# Fitting a nanobody to a HicB family protein

How does a binder cover a surface where greasy side chains lie among charged ones? Burying hydrocarbon is favorable, but stripping water from a charge is costly unless a new partner takes its place. This is the problem posed by the strands, loops and helices of our target, a HicB family protein from Schleiferilactobacillus harbinensis.

Target sequence: MSDKFIAYPAIFHPTHDARDLYLVKFPDLLHTFTEGYGLADAYLMASDVLAEMNYNQKDLPEPSNPKTFKLENEDFTAVVSANLSAKKRQLRRHVRKNVTIPADLATWAEDADINLSAALAEALAAKHKKMKS

Starting nanobody: EVKLVESGGGLVQPGGSLRLSCAASGRIGRISYLGWYRQTPGKQRDLVAGILGEDMTDYGDSVKGRFTISRDNTKNTVYLQMNSLKPEDTAVYYCAAHLLRGGRYVNLDYWGQGTQVTVSS

Here is the predicted structure of the unmutated complex.
């Protein structure tokens, strides 16, 4: 009936570089880490990765007490929440496919921060719509 | 495409030490996380140690105080110093990398072939 929400503590590591980069990890959760540019972006990315990496897990570990974390200088903890049901609805029906594209386009797309998965999905959707009409 | 090459595995007596290396090579993107996982037959891969950025480390509970992860950021190489080895540390050890692009996370994309560590009493 209702959406499933989770909350886990995360460690935020400010790097103090010119881009104001933060590194974020969830000590309780395998493969759950990200980065953000500025504090606000880092918090948004943390919530997104929490949902993205864990929406399809049947058994999640108990959240740790963040007081037990060993923090380096300037690291801090925050409890981050996510709506797993919303992420599951958002990501439903995506599959991984291996593709090859021209090297110059790949380099350009990387430099321009193009989301290749989104671009491919849009292109396929357009072709599918054309063929049905 | 990134290729991960592990080395340093082998047979050692209990109480001994080994040093594993993992080098990332090939067509590398930006590597933000390198880590070591281990697996015994019939079980899931368990986190051994990981490093994010230059010095943000994490360790599995059973190896804390005995294993040390370190990273040579100029070479995209990670090392695992394993001391005070026990028979229960016997496993295949895998190196893994997680790439972040444009501030977005990606699933762990790359795994090495694994290196066997055997601690026999």
């Amino acid at each position: 009936m209702s959406d499933k929400f989770i909350a886990y503590p995360a460690i935020f590591h400010p790097t103090h570089d010119a881009r104001d980069l933060y590194l974020v990890k969830f000590p309780d959760l395998l493969h759950t880490f990200t980065e953000g540019y500025g504090l606000a972006d880092a918090y948004l990315m943390a919530s997104d990765v929490l949902a993205e990496m864990n929406y399809n897990q049947k058994d999640l570990p108990e959240p740790s007490n963040p007081k037990t974390f060993k923090l380096e200088n300037e690291d801090f903890t925050a409890v981050v929440s996510a709506n797993l049901s919303a992420k599951k609805r958002q990501l439903r029906r995506h599959v991984r496919k291996n593709v090859t594209i021209p090297a110059d386009l790949a380099t350009w797309a990387e430099d321009a921060d193009i989301n290749l998965s989104a671009a491919l999905a849009e292109a396929l959707a357009a072709k599918h719509k054309k063929m049905k009409s | 495409e990134v290729k991960l090459v592990e080395s340093g595995g082998g047979l050692v007596q209990p109480g001994g030490s080994l040093r594993l290396s993992c080098a990332a090579s090939g067509r590398i993107g930006r590597i933000s996380y390198l880590g070591w996982y281990r697996q015994t037959p019939g079980k899931q891969r368990d986190l051994v140690a990981g490093i994010l950025g230059e010095d943000m480390t994490d360790y599995g509970d059973s190896v804390k105080g005995r294993f040390t992860i370190s990273r040579d950021n100029t070479k995209n190489t990670v090392y695992l110093q394993m001391n005070s080895l026990k028979p229960e540390d016997t496993a295949v050890y895998y190196c893994a990398a997680h790439l972040l692009r444009g501030g977005r996370y990606v699933n762990l994309d790359y795994w090495g072939q694994g290196t066997q560590v055997t601690v026999s009493s």

All structures here are computed, and every verdict on binding is a prediction from the modeled interface, not a measurement. Numbering runs sequentially along each chain, without an antibody scheme. Residues belong to the binder unless assigned to the target. Each round is compared with the baseline, the best design so far.

## The CDR3 loop

Problem: Round 1 makes the substitution N107D in CDR3. The starting nanobody cannot be placed reliably on the target, so Asn107 has no known partner. What does trading an amide for an acid do?

Solution: The design ranks about the same and is set aside. Asp107 finds no lasting contact with the target.

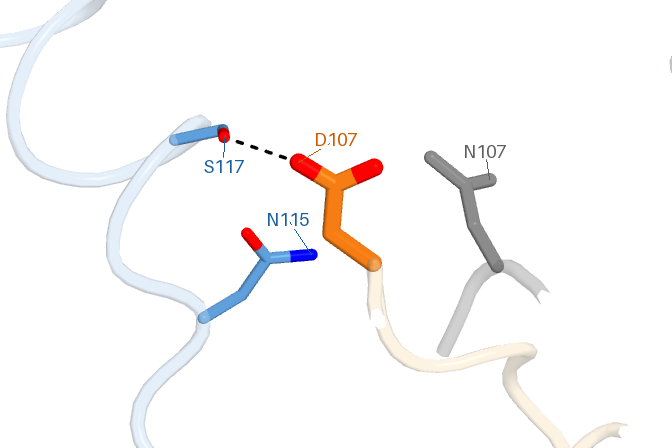
N107D near target Asn115 and Ser117, with the old binder laid onto the new pose, the old side chain in gray, the new in orange and target residues in blue. Throughout, dashed lines are the polar contacts of just the one model drawn; only those that persist from model to model count as bonds in the text.

Problem: Round 2 tries H98V/R101K/R104F, at CDR3 positions with no defined contacts yet. How does a greasier, less positive loop fare?

Solution: Its rank is essentially unchanged, and the baseline stays. Lys101 grazes target Glu35, while Val98 and Phe104 hold on to nothing.

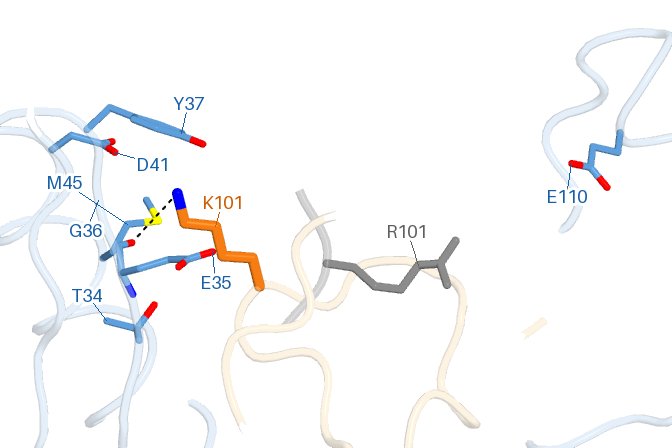
R101K with target residues including Thr34, Glu35, Tyr37 and Asp41.

## CDR2 and the neighboring loops

Problem: Round 3 tries M56R/D58Q/N107L, again replacing residues with no established partners. What comes of a more positive CDR2 together with a leucine in CDR3?

Solution: This variant ranks worse and is dropped. It too lacks a reliable placement, so no contacts explain the decline.

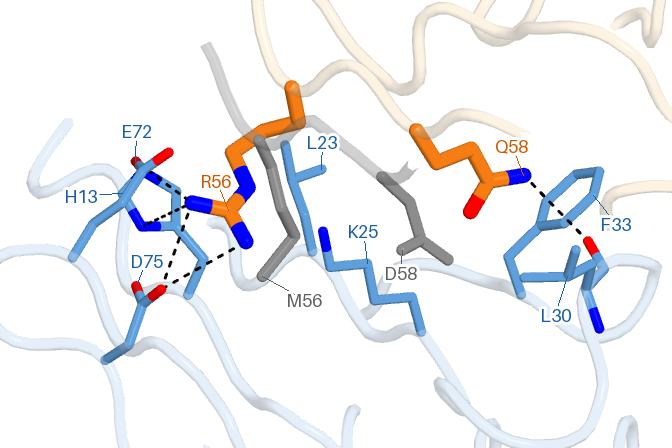
M56R/D58Q with target residues including His13, Leu23 and Lys25.

Problem: Round 4 changes only Met56, still without a defined contact in CDR2. What does M56F do?

Solution: It ranks far better and becomes the baseline. Phe56 rests against Ile11, His13, Leu23, Val24 and Lys25 on the target's strands. A broad, rigid ring probably settles on this patch more readily than flexible methionine does. Even lysine offers a nonpolar surface along its hydrocarbon stem.

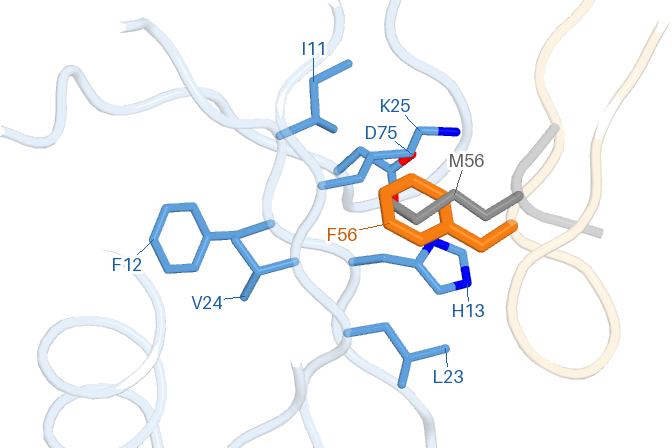
M56F with target Ile11, His13, Leu23, Val24 and Lys25.

Problem: In CDR3, His98 now hydrogen-bonds to target His31 and lies against both that residue and target Phe33. How does H98D fare in round 5?

Solution: The substitution ranks worse, so histidine stays. Asp98 keeps no stable contact, and the nanobody shifts, bringing Leu108 against target His31. A short carboxylate is probably a poor replacement for a ring beside two other rings.

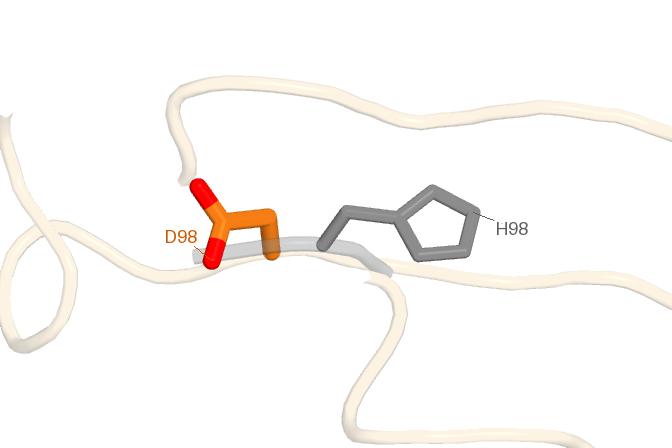
H98D with the old binder laid onto the new pose and no target residue near enough to draw.

Problem: Round 6 tries F56M/Y105T/L108P. Phe56 covers the strand patch. In CDR3, Tyr105 hydrogen-bonds to target Thr34 and leans on target Val49 and Glu52, while Leu108 has no regular partner. What is the net effect?

Solution: The variant ranks about level with the baseline and is not adopted. Met56 keeps target Ile11, His13 and Lys25, Thr105 only brushes target Glu52, and Pro108 stays unengaged. The binder moves, setting Tyr33 and Leu47 against target His31, while Asp55 loses its hydrogen bond to target His13 and nears the like charge of target Glu72. Gains and losses may cancel.

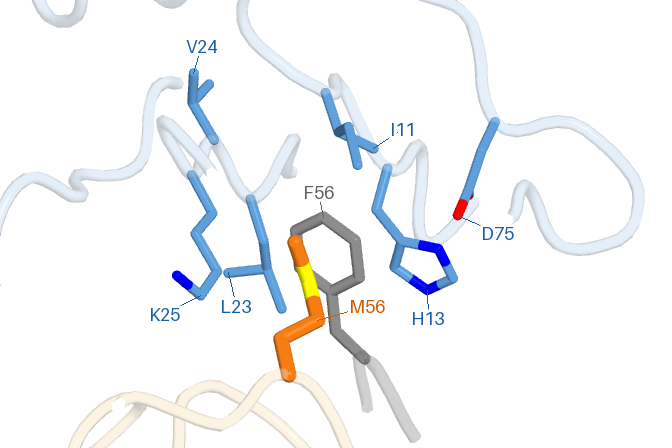
F56M with target Ile11, His13, Leu23, Val24 and Lys25.

Problem: Round 7 tries D55V/F56M/L99T. Asp55 hydrogen-bonds to target His13, Phe56 sits on the strands, and Leu99 in CDR3 has no persistent contact. Where does this combination land?

Solution: It ranks worse and is discarded. In a shifted pose, Val55 touches target His13 but its side chain cannot hydrogen-bond, and Met56 reaches only target His13, Leu23 and Lys25. The lost bond and reduced coverage may both matter, though the substitutions cannot be separated.

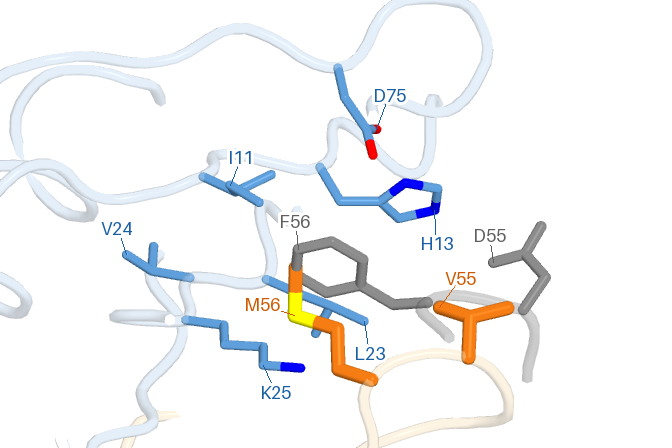
D55V/F56M with target residues including Ile11, His13, Leu23 and Lys25.

Problem: Gly53 in CDR2 just skims target Leu23. What happens when round 8 gives it a side chain through G53L?

Solution: The design ranks far worse, and glycine is retained. With no dependable pose left, the cause is uncertain. Leucine may not fit, or the loop may need a backbone shape that glycine adopts more easily.

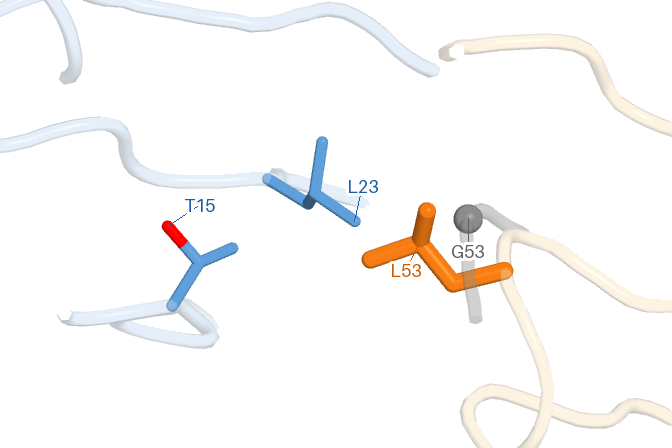
G53L with target Thr15 and Leu23.

Problem: Round 9 tries I31T/E54K/T57Y. Ile31 in CDR1 lies against target Glu35. In CDR2, Glu54 has no fixed partner, and Thr57 hydrogen-bonds through its backbone to target Lys25. How do the three fare together?

Solution: They rank better, and all enter the baseline. Thr31 contacts target Leu23 and Glu35 and hydrogen-bonds to the latter. Lys54 stays free, and Tyr57 keeps the backbone bond. Meanwhile, Arg104 gains a backbone hydrogen bond to target Thr34, packing against target Glu35 and a salt bridge with target Asp41. A hydroxyl plausibly suits a neighboring carboxylate better than hydrocarbon does, but no single substitution can claim the gain.

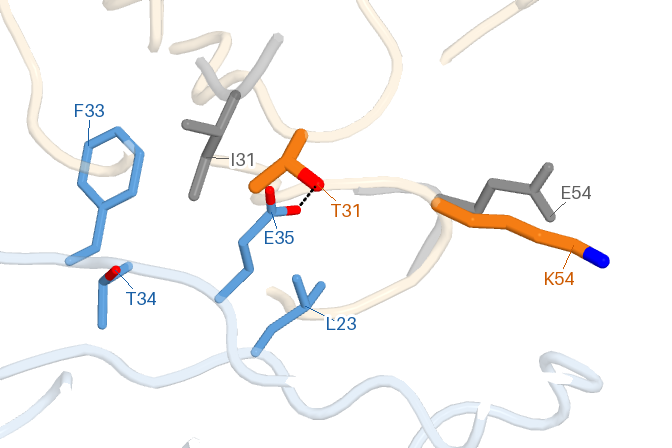
I31T/E54K with target Leu23, Phe33, Thr34 and Glu35.

## CDR3 along the target's loop, strand and helix

Problem: His98 still hydrogen-bonds to target His31 and nestles against that ring and target Phe33. What does H98D do on the new baseline in round 10?

Solution: This time it ranks far worse and is again rejected. The nanobody can no longer be placed with confidence. Two declines on different baselines suggest that aspartate cannot supply what histidine offers here.

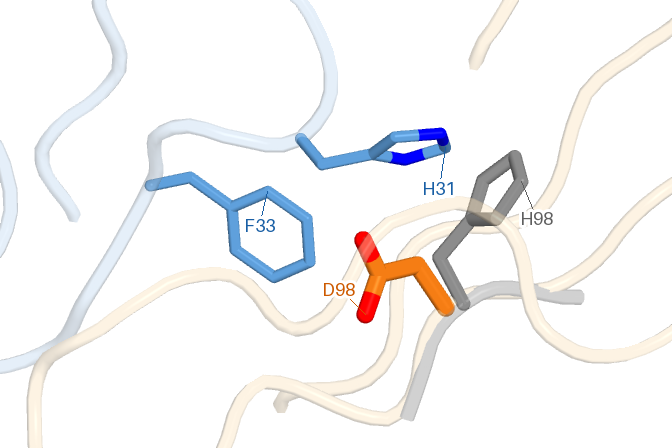
H98D with target His31 and Phe33, the variant laid onto the earlier design's pose.

Problem: Tyr105 now lies on the target's helical Asp48, Val49 and Glu52, hydrogen-bonding to the first. What does Y105T do alone in round 11?

Solution: Threonine ranks better and is carried forward. It touches the same three residues without the hydrogen bond, and Leu100 gains contact with target Thr34. The smaller side chain may let CDR3 sit more comfortably. Such a benefit could have masked a cost of F56M in round 6.

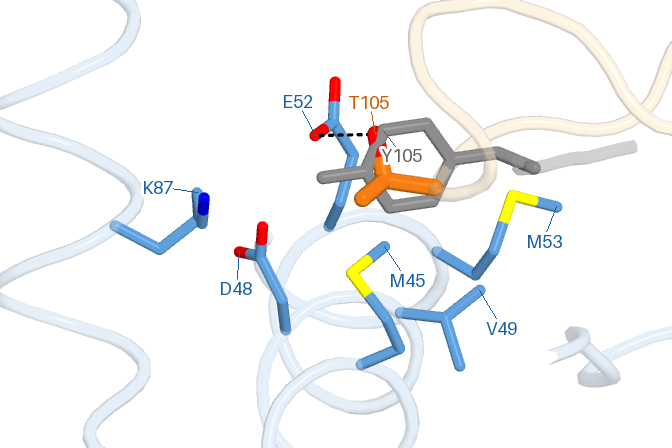
Y105T with target residues including Asp48, Val49 and Glu52.

Problem: Leu100 in CDR3 stretches over target Phe33, Thr34 and Glu35. How does this partly polar strand receive L100Q in round 12?

Solution: The variant ranks worse, leaving leucine in place. Gln100 hardly reaches target Thr34 and Glu35, while Arg104 loses its hydrogen bonds to both and its packing against the latter. Leucine's nonpolar bulk probably steadies the loop so that those bonds can form.

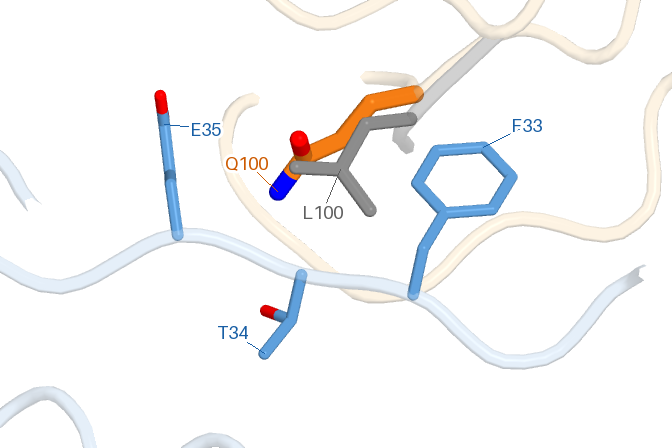
L100Q with target Phe33, Thr34 and Glu35.

## The strand face and its surroundings

Problem: Round 13 tries T31I/F56M/D58E. Thr31 touches target Leu23 and hydrogen-bonds to target Glu35, Phe56 covers target Ile11, His13, Leu23 and Lys25, and Asp58 both packs against that lysine and forms a salt bridge with it. What follows when all three change?

Solution: The result ranks far worse and is abandoned. Ile31 loses hold, Met56 touches only target Lys25, and Glu58 keeps just the salt bridge. As the binder shifts, Arg101 gains a backbone hydrogen bond to target Glu35, but Tyr57 and Arg104 lose their hydrogen bonds to the strands. Loosening several contacts at once probably unseats the binder, though the blame cannot be divided.

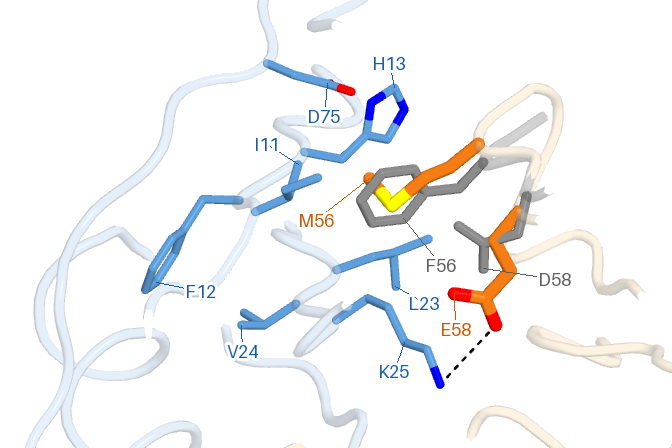
F56M/D58E with target residues including Ile11, His13, Leu23 and Lys25.

Problem: Tyr33 in CDR1 rests against target Phe33. What happens when round 14 removes its hydroxyl with Y33F?

Solution: It ranks worse, so tyrosine remains. The new ring still meets target Phe33, and Val106 joins it there, but Asn107 loses that contact and Thr105 loses target Asp48. The hydroxyl may help position CDR3, although the contacts do not show how.

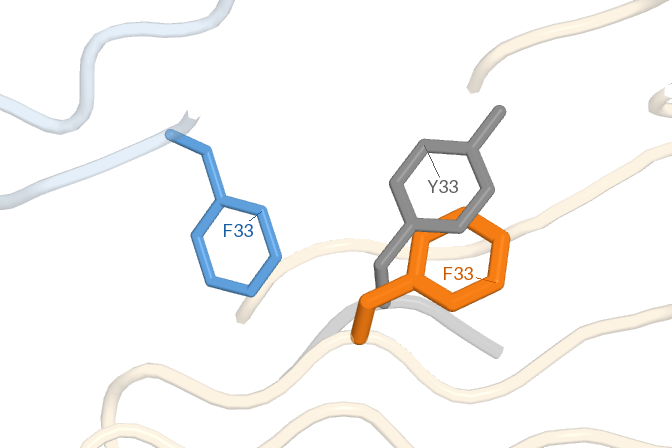
The binder's Y33F with target Phe33.

Problem: Asp109 in CDR3 makes no sustained contact with the target. What does lengthening it by one carbon, D109E, do in round 15?

Solution: The design ranks better and becomes the baseline. Glu109 also lacks a stable target partner, while Thr31 gains contact with target Phe33. The effect may be indirect, and the contacts leave it largely unexplained.

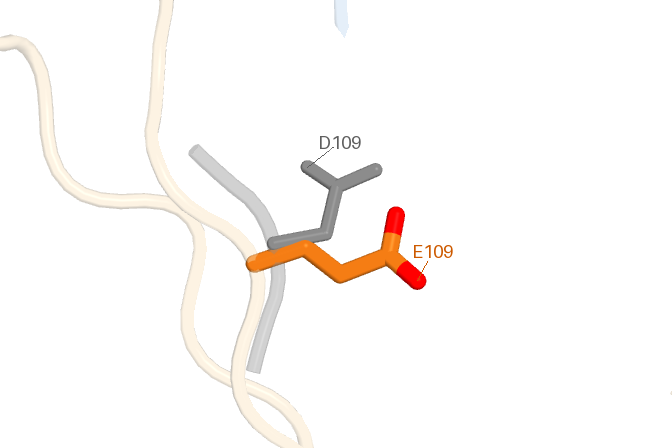
D109E, with no target residue close enough to draw.

## The whole interface

The best design carries I31T/E54K/M56F/T57Y/Y105T/D109E. It ranks far better than the start, and its interface is predicted with confidence.

Final sequence: EVKLVESGGGLVQPGGSLRLSCAASGRIGRTSYLGWYRQTPGKQRDLVAGILGKDFYDYGDSVKGRFTISRDNTKNTVYLQMNSLKPEDTAVYYCAAHLLRGGRTVNLEYWGQGTQVTVSS

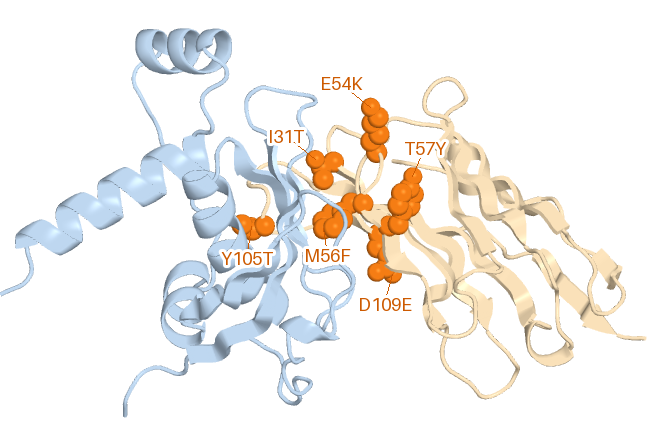
The final complex, with the target in pale blue, the binder in pale orange and side chains that differ from the start as orange spheres.

What, then, does this target want? On its strands, the predictions favor phenylalanine at binder position 56, flanked by polar partners: Asp55 for target His13, and Asp58 and the backbone of residue 57 for target Lys25. Thr31 offers a hydroxyl to target Glu35. These polar positions change only in combinations, so their individual worth is less certain.

Around target His31 and Phe33, the predictions favor the rings of His98 and Tyr33. Nonpolar Leu100 follows the adjoining strand, Arg104 pairs with target Asp41, and compact Thr105 suits the helix. Glutamate is preferred to aspartate at 109 for unclear reasons.

The predictions argue against leucine at 53, aspartate at 98, glutamine at 100 and loss of the hydroxyl at 33, and no variant that restores methionine at 56 improves on its baseline. Overall, they favor a binder that covers the nonpolar patches, pairs the polar groups beside them and leaves its loops room to settle.